# Designing a minibinder against LANO_0E06216g1_1

The target is LANO_0E06216g1_1 from Lachancea, or possibly one domain of it.

Target sequence: MVSTILNAQRLVQLAGFHPKLKNVWYLIAATTFSVCNEPQELQKLYHFAMFNDSHPGESLKSAKMTMDLLQTNAEKLESQVNELYEEPTVSQRIITQKLREALLKSSALAGIPKSINSLQSLKLVTPRELKPNTEDIDANSSRLLVGTLRPTAETVEQTIQHGVHHWNKVYSKVSNKVVNNLNSSYPDLWQFVLCNVYGPLLSFDEILNAQETSLVIISSLVPQDLNLQLWGHLKGALNVGCDQETINAARNLSIVVAKWCEVRWKSDVVKL

Starting binder: MEELSPLEIEMLNLVKESLEGKITFEELQKKSLEANLKYPEDFSKDSADLLQFIIEYNSSEDIVEELKKTPKYRKFFDQ

Computed backbone of the complex, before any changes:
Amino acid sequence: MVSTILNAQRLVQLAGFHPKLKNVWYLIAATTFSVCNEPQELQKLYHFAMFNDSHPGESLKSAKMTMDLLQTNAEKLESQVNELYEEPTVSQRIITQKLREALLKSSALAGIPKSINSLQSLKLVTPRELKPNTEDIDANSSRLLVGTLRPTAETVEQTIQHGVHHWNKVYSKVSNKVVNNLNSSYPDLWQFVLCNVYGPLLSFDEILNAQETSLVIISSLVPQDLNLQLWGHLKGALNVGCDQETINAARNLSIVVAKWCEVRWKSDVVKL
Amino acid sequence: MEELSPLEIEMLNLVKESLEGKITFEELQKKSLEANLKYPEDFSKDSADLLQFIIEYNSSEDIVEELKKTPKYRKFFDQ
Repeated sequence: MVSTILNAQRLVQLAGFHPKLKNVWYLIAATTFSVCNEPQELQKLYHFAMFNDSHPGESLKSAKMTMDLLQTNAEKLESQVNELYEEPTVSQRIITQKLREALLKSSALAGIPKSINSLQSLKLVTPRELKPNTEDIDANSSRLLVGTLRPTAETVEQTIQHGVHHWNKVYSKVSNKVVNNLNSSYPDLWQFVLCNVYGPLLSFDEILNAQETSLVIISSLVPQDLNLQLWGHLKGALNVGCDQETINAARNLSIVVAKWCEVRWKSDVVKL
Repeated sequence: MEELSPLEIEMLNLVKESLEGKITFEELQKKSLEANLKYPEDFSKDSADLLQFIIEYNSSEDIVEELKKTPKYRKFFDQ
């Protein structure tokens, strides 16, 4: 049995954490829960984010509605969620799409297995009208990608160029030094980071822009006790256009969630 | 050393200690991150760039070469 970490009061605390995080608090929290291997908590975050968006100024009411909804018998929950969201708003689509993208992008920092479990947990409570537009795939067929958001017509070189552009915005003046640190350790590490992470995953900006992507990366690193990489990405968030107040608020929100997940650090978490 | 914040001064002194072999490069990086936590009021674009050079460069000599492109830092090391 998995313990329950989020309650109504903690949901309200997260949504009101800081004015600069108004549109991103749920991405930071969800990413941190996923990295901490608490994917069951994403169900509460998801529905609370949608109720809270629909009822401005009534966060406690929205949190209580969330807790009541998710106490529903598991066999009835699907039909109740489908009825609630029969005609989803634009904001509800955006929240759903951004959550999926954040959980996917976090896999570069915390591993694919956590993203699998977190996306599965989210799927179980996603309304029918907000589920991805896809179909079952036959692994033996020639058509292995259906309903993906990333363009399939780009060449490998085009995708790598998007990655180089994003990399250079993040690392700015130290870009070449970081490249050569990775390359000198193992050239295939640099190849993997550029060609398989920055190109196809992190530089895709149609759902999460570069600033939101940096906040997801920060949230992925906070629980992992990786201060050198975390500081690099705190500075990288500044380079891509986040302000210091937003960056440190995101860090602080992620620390709160990580503490609720009983993370222990050997060193103080760096800040900007 | 006018216009250098307390944070900048501490990090520049750590770079100098590393150049002189008094601390290791790893100690330079660790102590610079600790200094940044100690002086939260001293945040600036310049202090963040300085710390980024310390974190991402491979030697104190390379850090100093980069820092000398900034006049206030060049003055610190040319004395």

All structures and effects on binding are computed predictions, untested by experiment.

## Step 1

Can you tell whether the binder edits L33→F, N36→G and L37→F improve or worsen binding?

Result: They greatly worsen predicted binding, so the starting design remains the current lead. In that design's second helix, L33 rests against target W231 and V270, L37 meets target V270 and K271, and N36 hydrogen-bonds to the K271 backbone. The variant cannot be placed reliably on the target. Bulky rings or a helix-loosening glycine could be responsible.

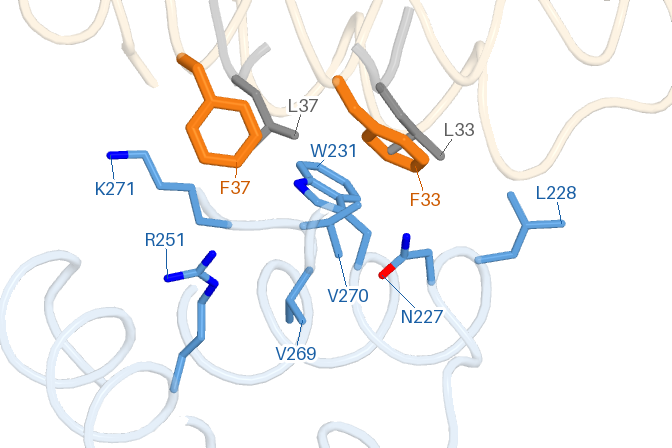
L33→F and L37→F near target W231, V270 and K271, with old side chains gray, new ones orange and target residues blue. Throughout, dashed lines are the polar contacts of just the one model drawn; the text goes by what most predictions agree on, which may be fewer bonds.

## Step 2

Does L51→V damage binding to the target?

Result: It doesn't; predicted binding is about the same, and the edit is not adopted. Valine, like leucine, touches target W231 from the binder's third helix, suggesting that a smaller aliphatic side chain is enough here.

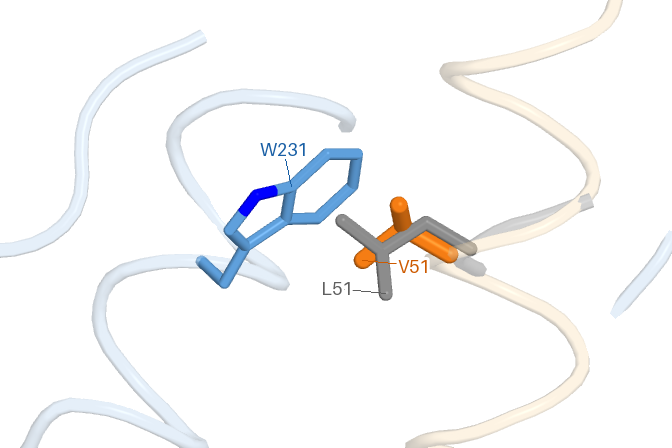
L51→V beside target W231.

## Step 3

Suppose P40→D is introduced. What happens to binding?

Result: It is predicted to improve, and the edit joins the current lead. The binder's loop proline only grazes target K271, whereas aspartate lies against it and forms a salt bridge. Pairing these opposite charges probably explains the gain.

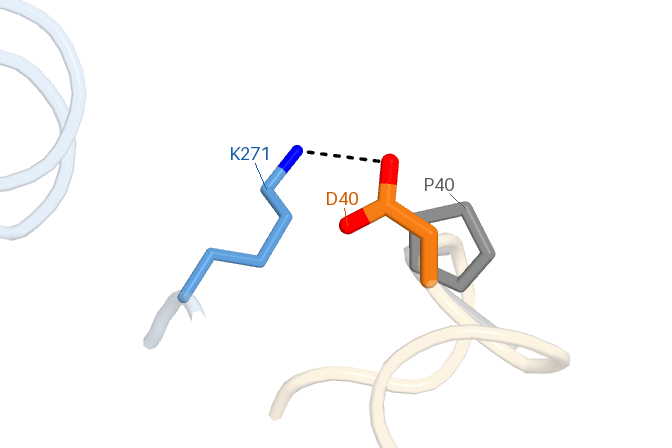
P40→D beside target K271.

## Step 4

How do L33→M, D49→W and N58→T change binding?

Result: They leave modeled binding much as it is, and are not kept. Methionine exchanges target W231 for N227 and L228 while retaining V270. Tryptophan replaces salt bridges to target K173 and K235 with broader packing that includes S172 and N239. Threonine loses the hydrogen bond to target N181, while binder Q52 gains one to target W231. Gains and losses may cancel.

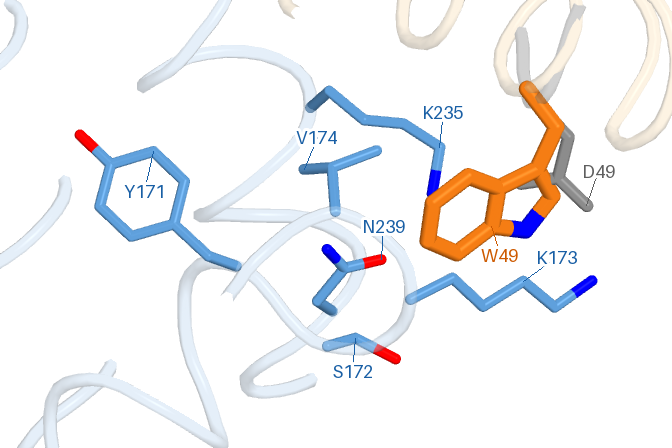
D49→W among target S172, K173, K235 and N239.

## Step 5

Is L51→W deleterious to binding?

Result: Yes, it is predicted to be severely deleterious and is discarded. Leucine sits against target W231, but the variant has no dependable modeled position. Since valine is tolerated, tryptophan is probably too large for this space.

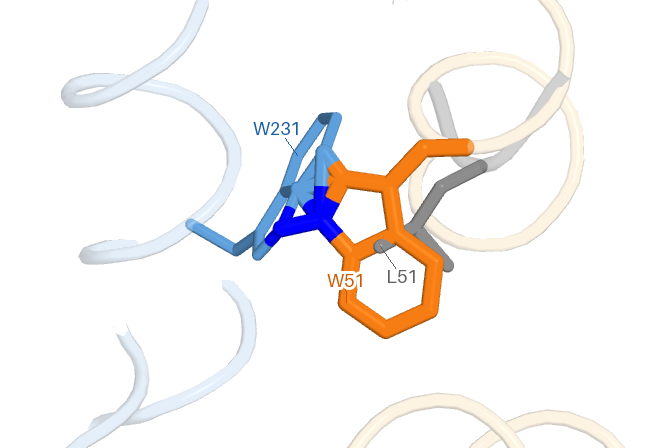
L51→W beside target W231.

## Step 6

Do L37→I, F43→V and D49→N improve or worsen binding?

Result: They sharply worsen computed binding, so the current lead stands. Isoleucine keeps target V270 but loses K271. Valine still touches target L272, but trades packing against Q244 for a backbone hydrogen bond. Neutral asparagine hydrogen-bonds to target K235, giving up the salt bridges to K173 and K235. Lost charge pairing and reduced packing may both contribute.

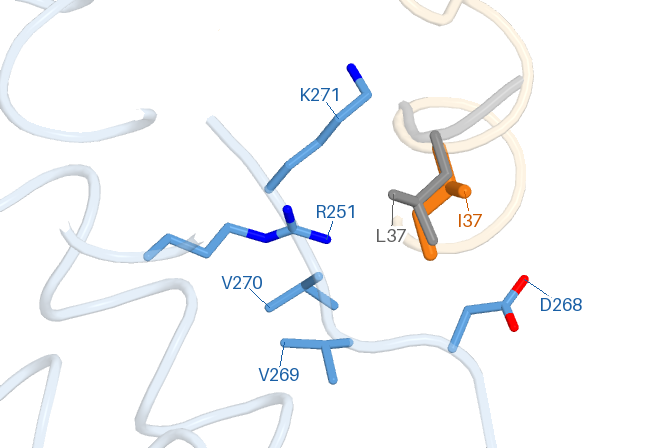
L37→I near target V270 and K271.

## Step 7

Do D40→A, F43→S and F53→Y damage binding?

Result: They do; predicted binding suffers, and they are dropped. Alanine removes the salt bridge to target K271, and serine scarcely reaches target Q244 and L272, where phenylalanine rests. Tyrosine keeps target V174 but loses K173. Step 3 suggests that the missing aspartate matters, though its share is uncertain.

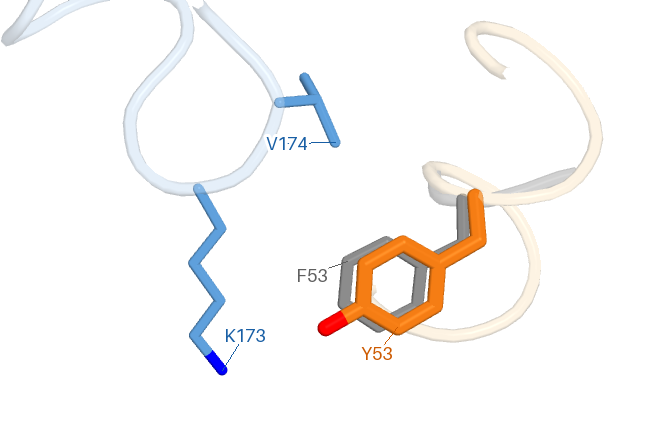
F53→Y beside target K173 and V174.

## Step 8

Suppose the binder receives D40→Y, F43→A and E56→W. What happens to binding?

Result: It is expected to weaken, so the current lead is unchanged. Tyrosine swaps the salt bridge to target K271 for hydrogen bonds to Q244, N248 and the L272 backbone. Tryptophan adds target Y171 to the existing V174 and V178 contacts. However, alanine loses hold of target Q244 and L272, and binder N58 loses its hydrogen bond to target N181. The additions apparently cannot offset the losses.

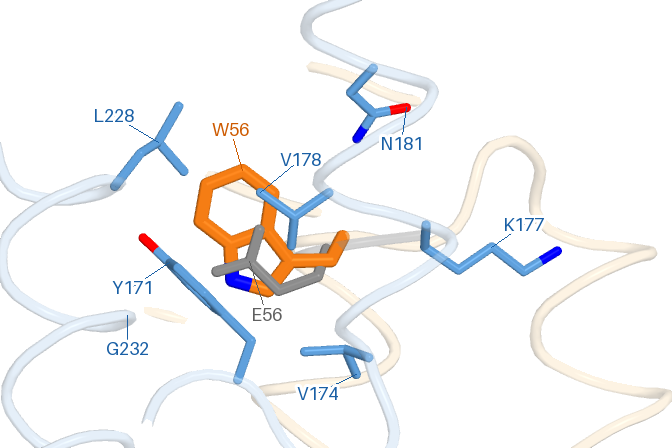
E56→W among target Y171, V174, V178 and N181.

## Step 9

Is I55→W deleterious to binding?

Result: Yes, the predicted loss is large, and the edit is set aside. Tryptophan contacts target L228 and W231 from the third helix, as isoleucine does. Elsewhere, binder D40 loses its salt bridge to target K271, and binder F43 and Y57 lose target Q244 and V174, respectively. The larger ring may shift how the whole binder sits.

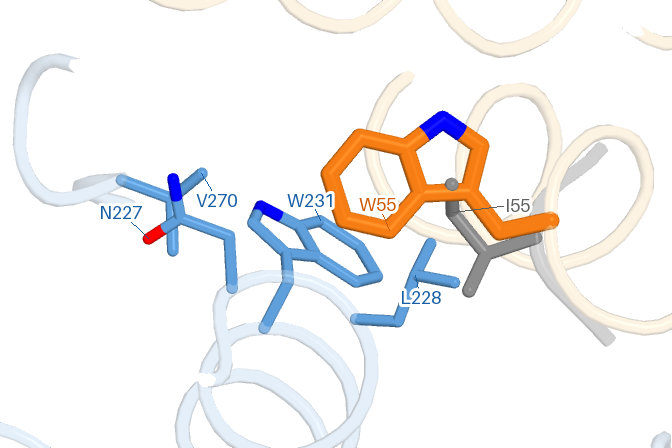
I55→W near target L228 and W231.

## Step 10

Can you tell whether I55→K improves or worsens binding?

Result: It worsens modeled binding and is not kept. Lysine touches target L228 and hydrogen-bonds to its backbone, but loses W231. The salt bridge from binder D62 to target K177 also disappears. This hydrophobic patch seems to suit isoleucine's shape better than a long, charged chain.

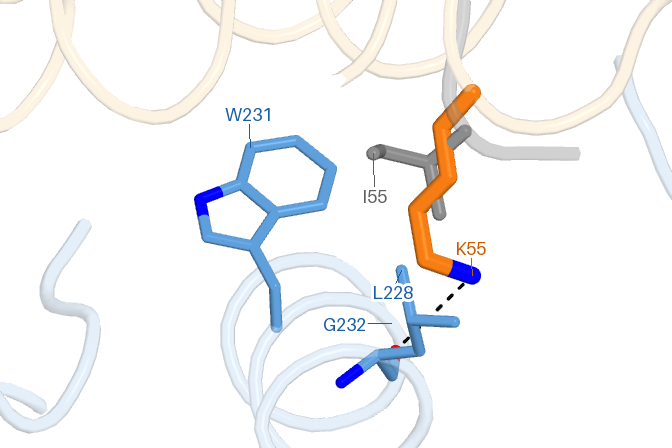
I55→K near target L228, W231 and G232.

## Step 11

Does Q52→D damage binding?

Result: It doesn't; predicted binding improves, and the edit enters the current lead. Both side chains touch target V174 and K235 from the third helix. Aspartate gives up a hydrogen bond to K235 but gains packing and a hydrogen bond with target W231. Glutamine also bonds to W231 in steps 4 and 8 without a net gain, so aspartate's shorter reach or its negative charge near lysine may matter too.

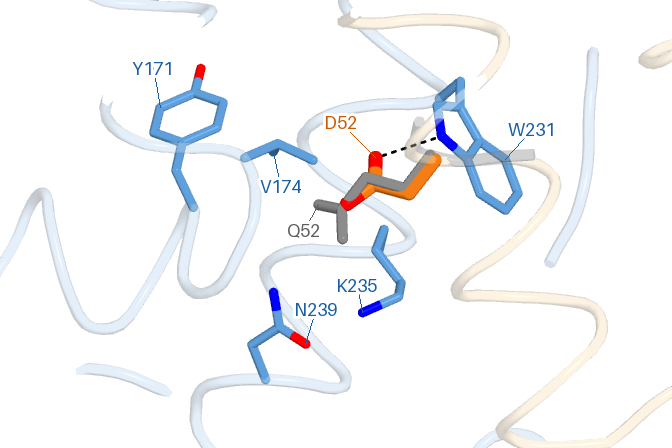
Q52→D among target V174, W231 and K235.

## Step 12

Briefly, how do L37→A, D52→E and I55→V change binding?

Result: They erode predicted binding and are discarded. Alanine replaces packing against target K271 with a backbone hydrogen bond, and touches target D268. Glutamate gains a salt bridge to target K235 but loses W231, while valine retains target L228 and W231. Aspartate's lost contact with W231 may contribute, but no edit is tested alone.

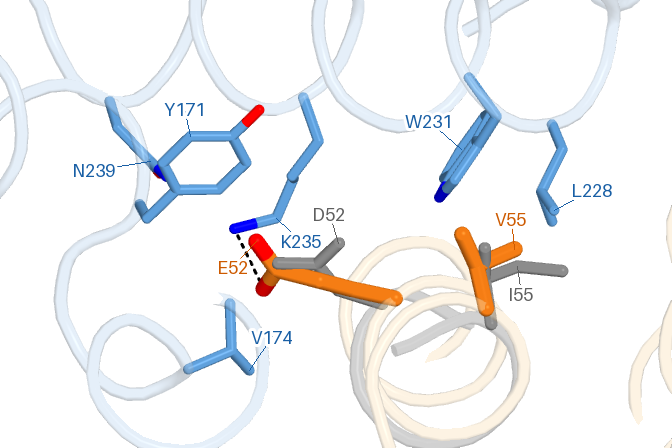
D52→E and I55→V near target V174, L228, W231 and K235.

## Step 13

Are D40→A, L51→P and D62→Y deleterious to binding?

Result: Yes, computed binding is far poorer, and the current lead stays. The edits remove the acids that pair with target K271 and K177, along with the leucine against target W231. No trustworthy bound arrangement emerges, so the new contacts are unknown. Proline, lacking a backbone hydrogen-bond donor, may also disrupt the third helix.

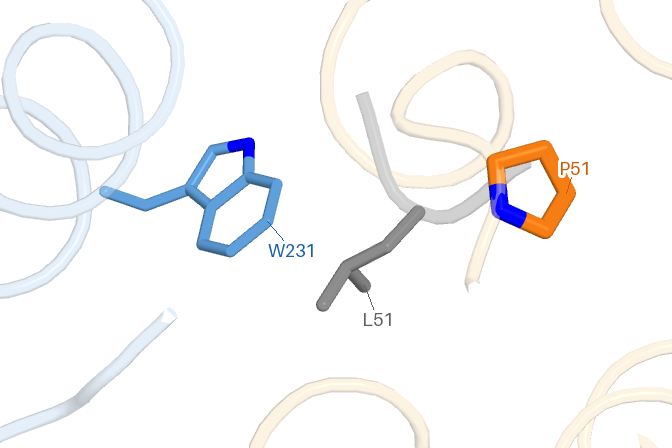
L51→P beside target W231, with the variant overlaid on the earlier design's pose.

## Step 14

Does L37→G improve or worsen binding?

Result: It worsens predicted binding and is dropped. Leucine leans against target K271, whereas glycine makes no lasting contact. Removing the side chain probably costs packing and may loosen the second helix.

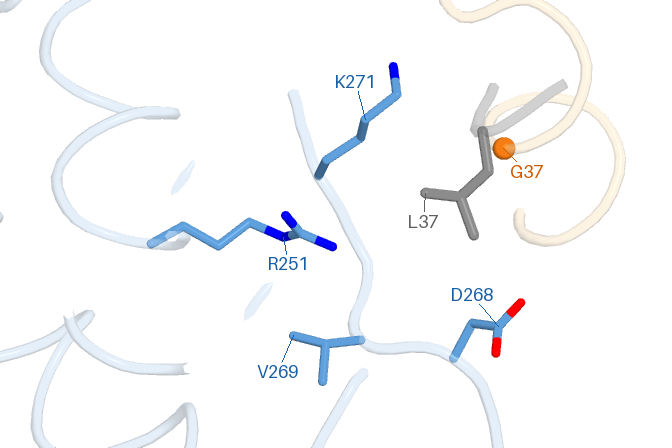
L37→G near target R251, D268 and K271.

## Step 15

Do L37→D, F43→S and N58→Y damage binding?

Result: They do; modeled binding suffers, and none is adopted. Aspartate only brushes target K271, and serine largely forfeits target Q244 and L272. Tyrosine replaces the hydrogen bond to target N181 with one to the K177 backbone, lying along K177, N180 and N181. Binder E56 also loses its backbone bond to N181. Tyrosine's added packing seems insufficient to compensate.

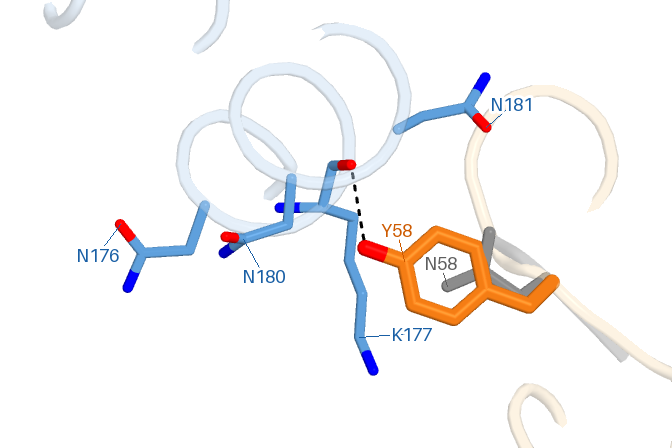
N58→Y near target K177, N180 and N181.

## Step 16

Suppose L33→M, L37→K and N58→Q are introduced. What happens to binding?

Result: It is expected to improve, and all three join the current lead. Lysine leaves target K271 and forms a salt bridge with target D268, despite the nearby positive charge of R251. Methionine exchanges target W231 for N227 while keeping V270, and glutamine preserves the hydrogen bond to target N181. The salt bridge is a plausible cause, but the gain belongs to the set.

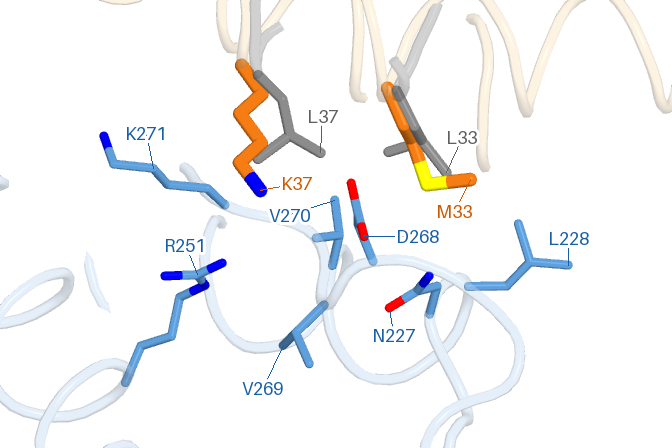
L37→K and L33→M near target N227, R251, D268 and V270.

## Step 17

Does E56→K damage binding?

Result: It does; predicted binding suffers, and the current lead stands. Lysine keeps the packing against target V174 and V178 and the backbone bond to N181, so its own contacts do not explain the decline. Binder Y57 does lose target V174, and a positive charge may be unwelcome near the target's lysines.

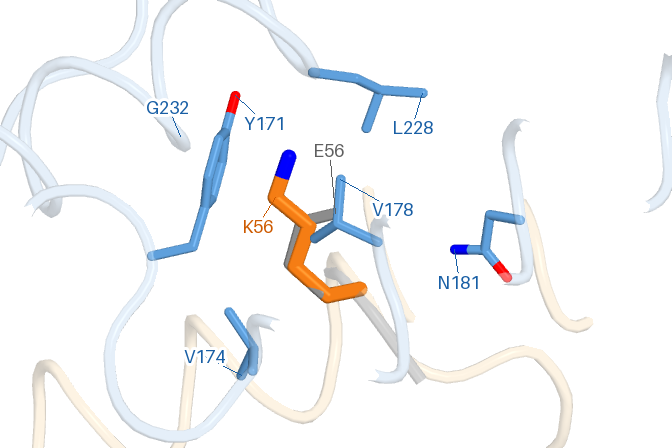
E56→K near target V174, V178 and N181.

## The final design

The best design carries L33→M, L37→K, P40→D, Q52→D and N58→Q. It is predicted to bind far better than the start, with a confidently modeled interface.

Final binder: MEELSPLEIEMLNLVKESLEGKITFEELQKKSMEANKKYDEDFSKDSADLLDFIIEYQSSEDIVEELKKTPKYRKFFDQ

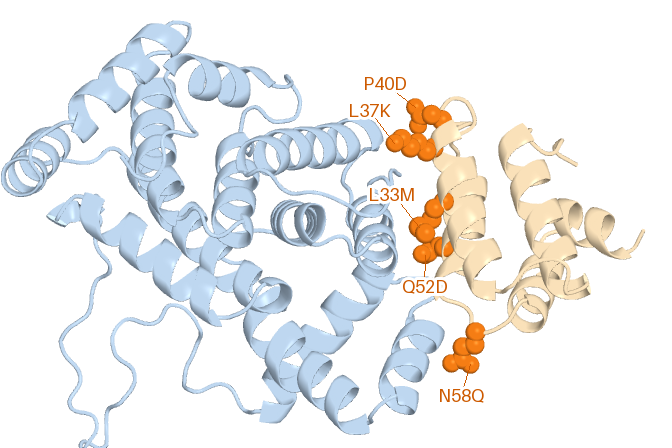
The final complex, with the target pale blue, the binder pale orange and side chains that differ from the start as orange spheres.

## What this target wants

The predictions favor acidic binder residues facing the target's lysines: D40 with K271, D49 with K173 and K235, and D62 with K177. They also favor aspartate at binder position 52, hydrogen-bonded to target W231.

Around W231, they favor modest aliphatic side chains: leucine or valine at binder position 51, and isoleucine at 55. Aromatic binder residues flank these, with F43 against target Q244 and L272, and F53 and Y57 against target V174. Binder M33, K37 and Q58 are favored as a group, reaching target V270, D268 and N181, respectively.

The predictions argue against tryptophan at binder position 51 or 55, lysine at 55 or 56, and glycine at 37. Every variant that replaces binder F43 with something smaller also fares worse, as does the one with proline at 51, although these edits always come with others.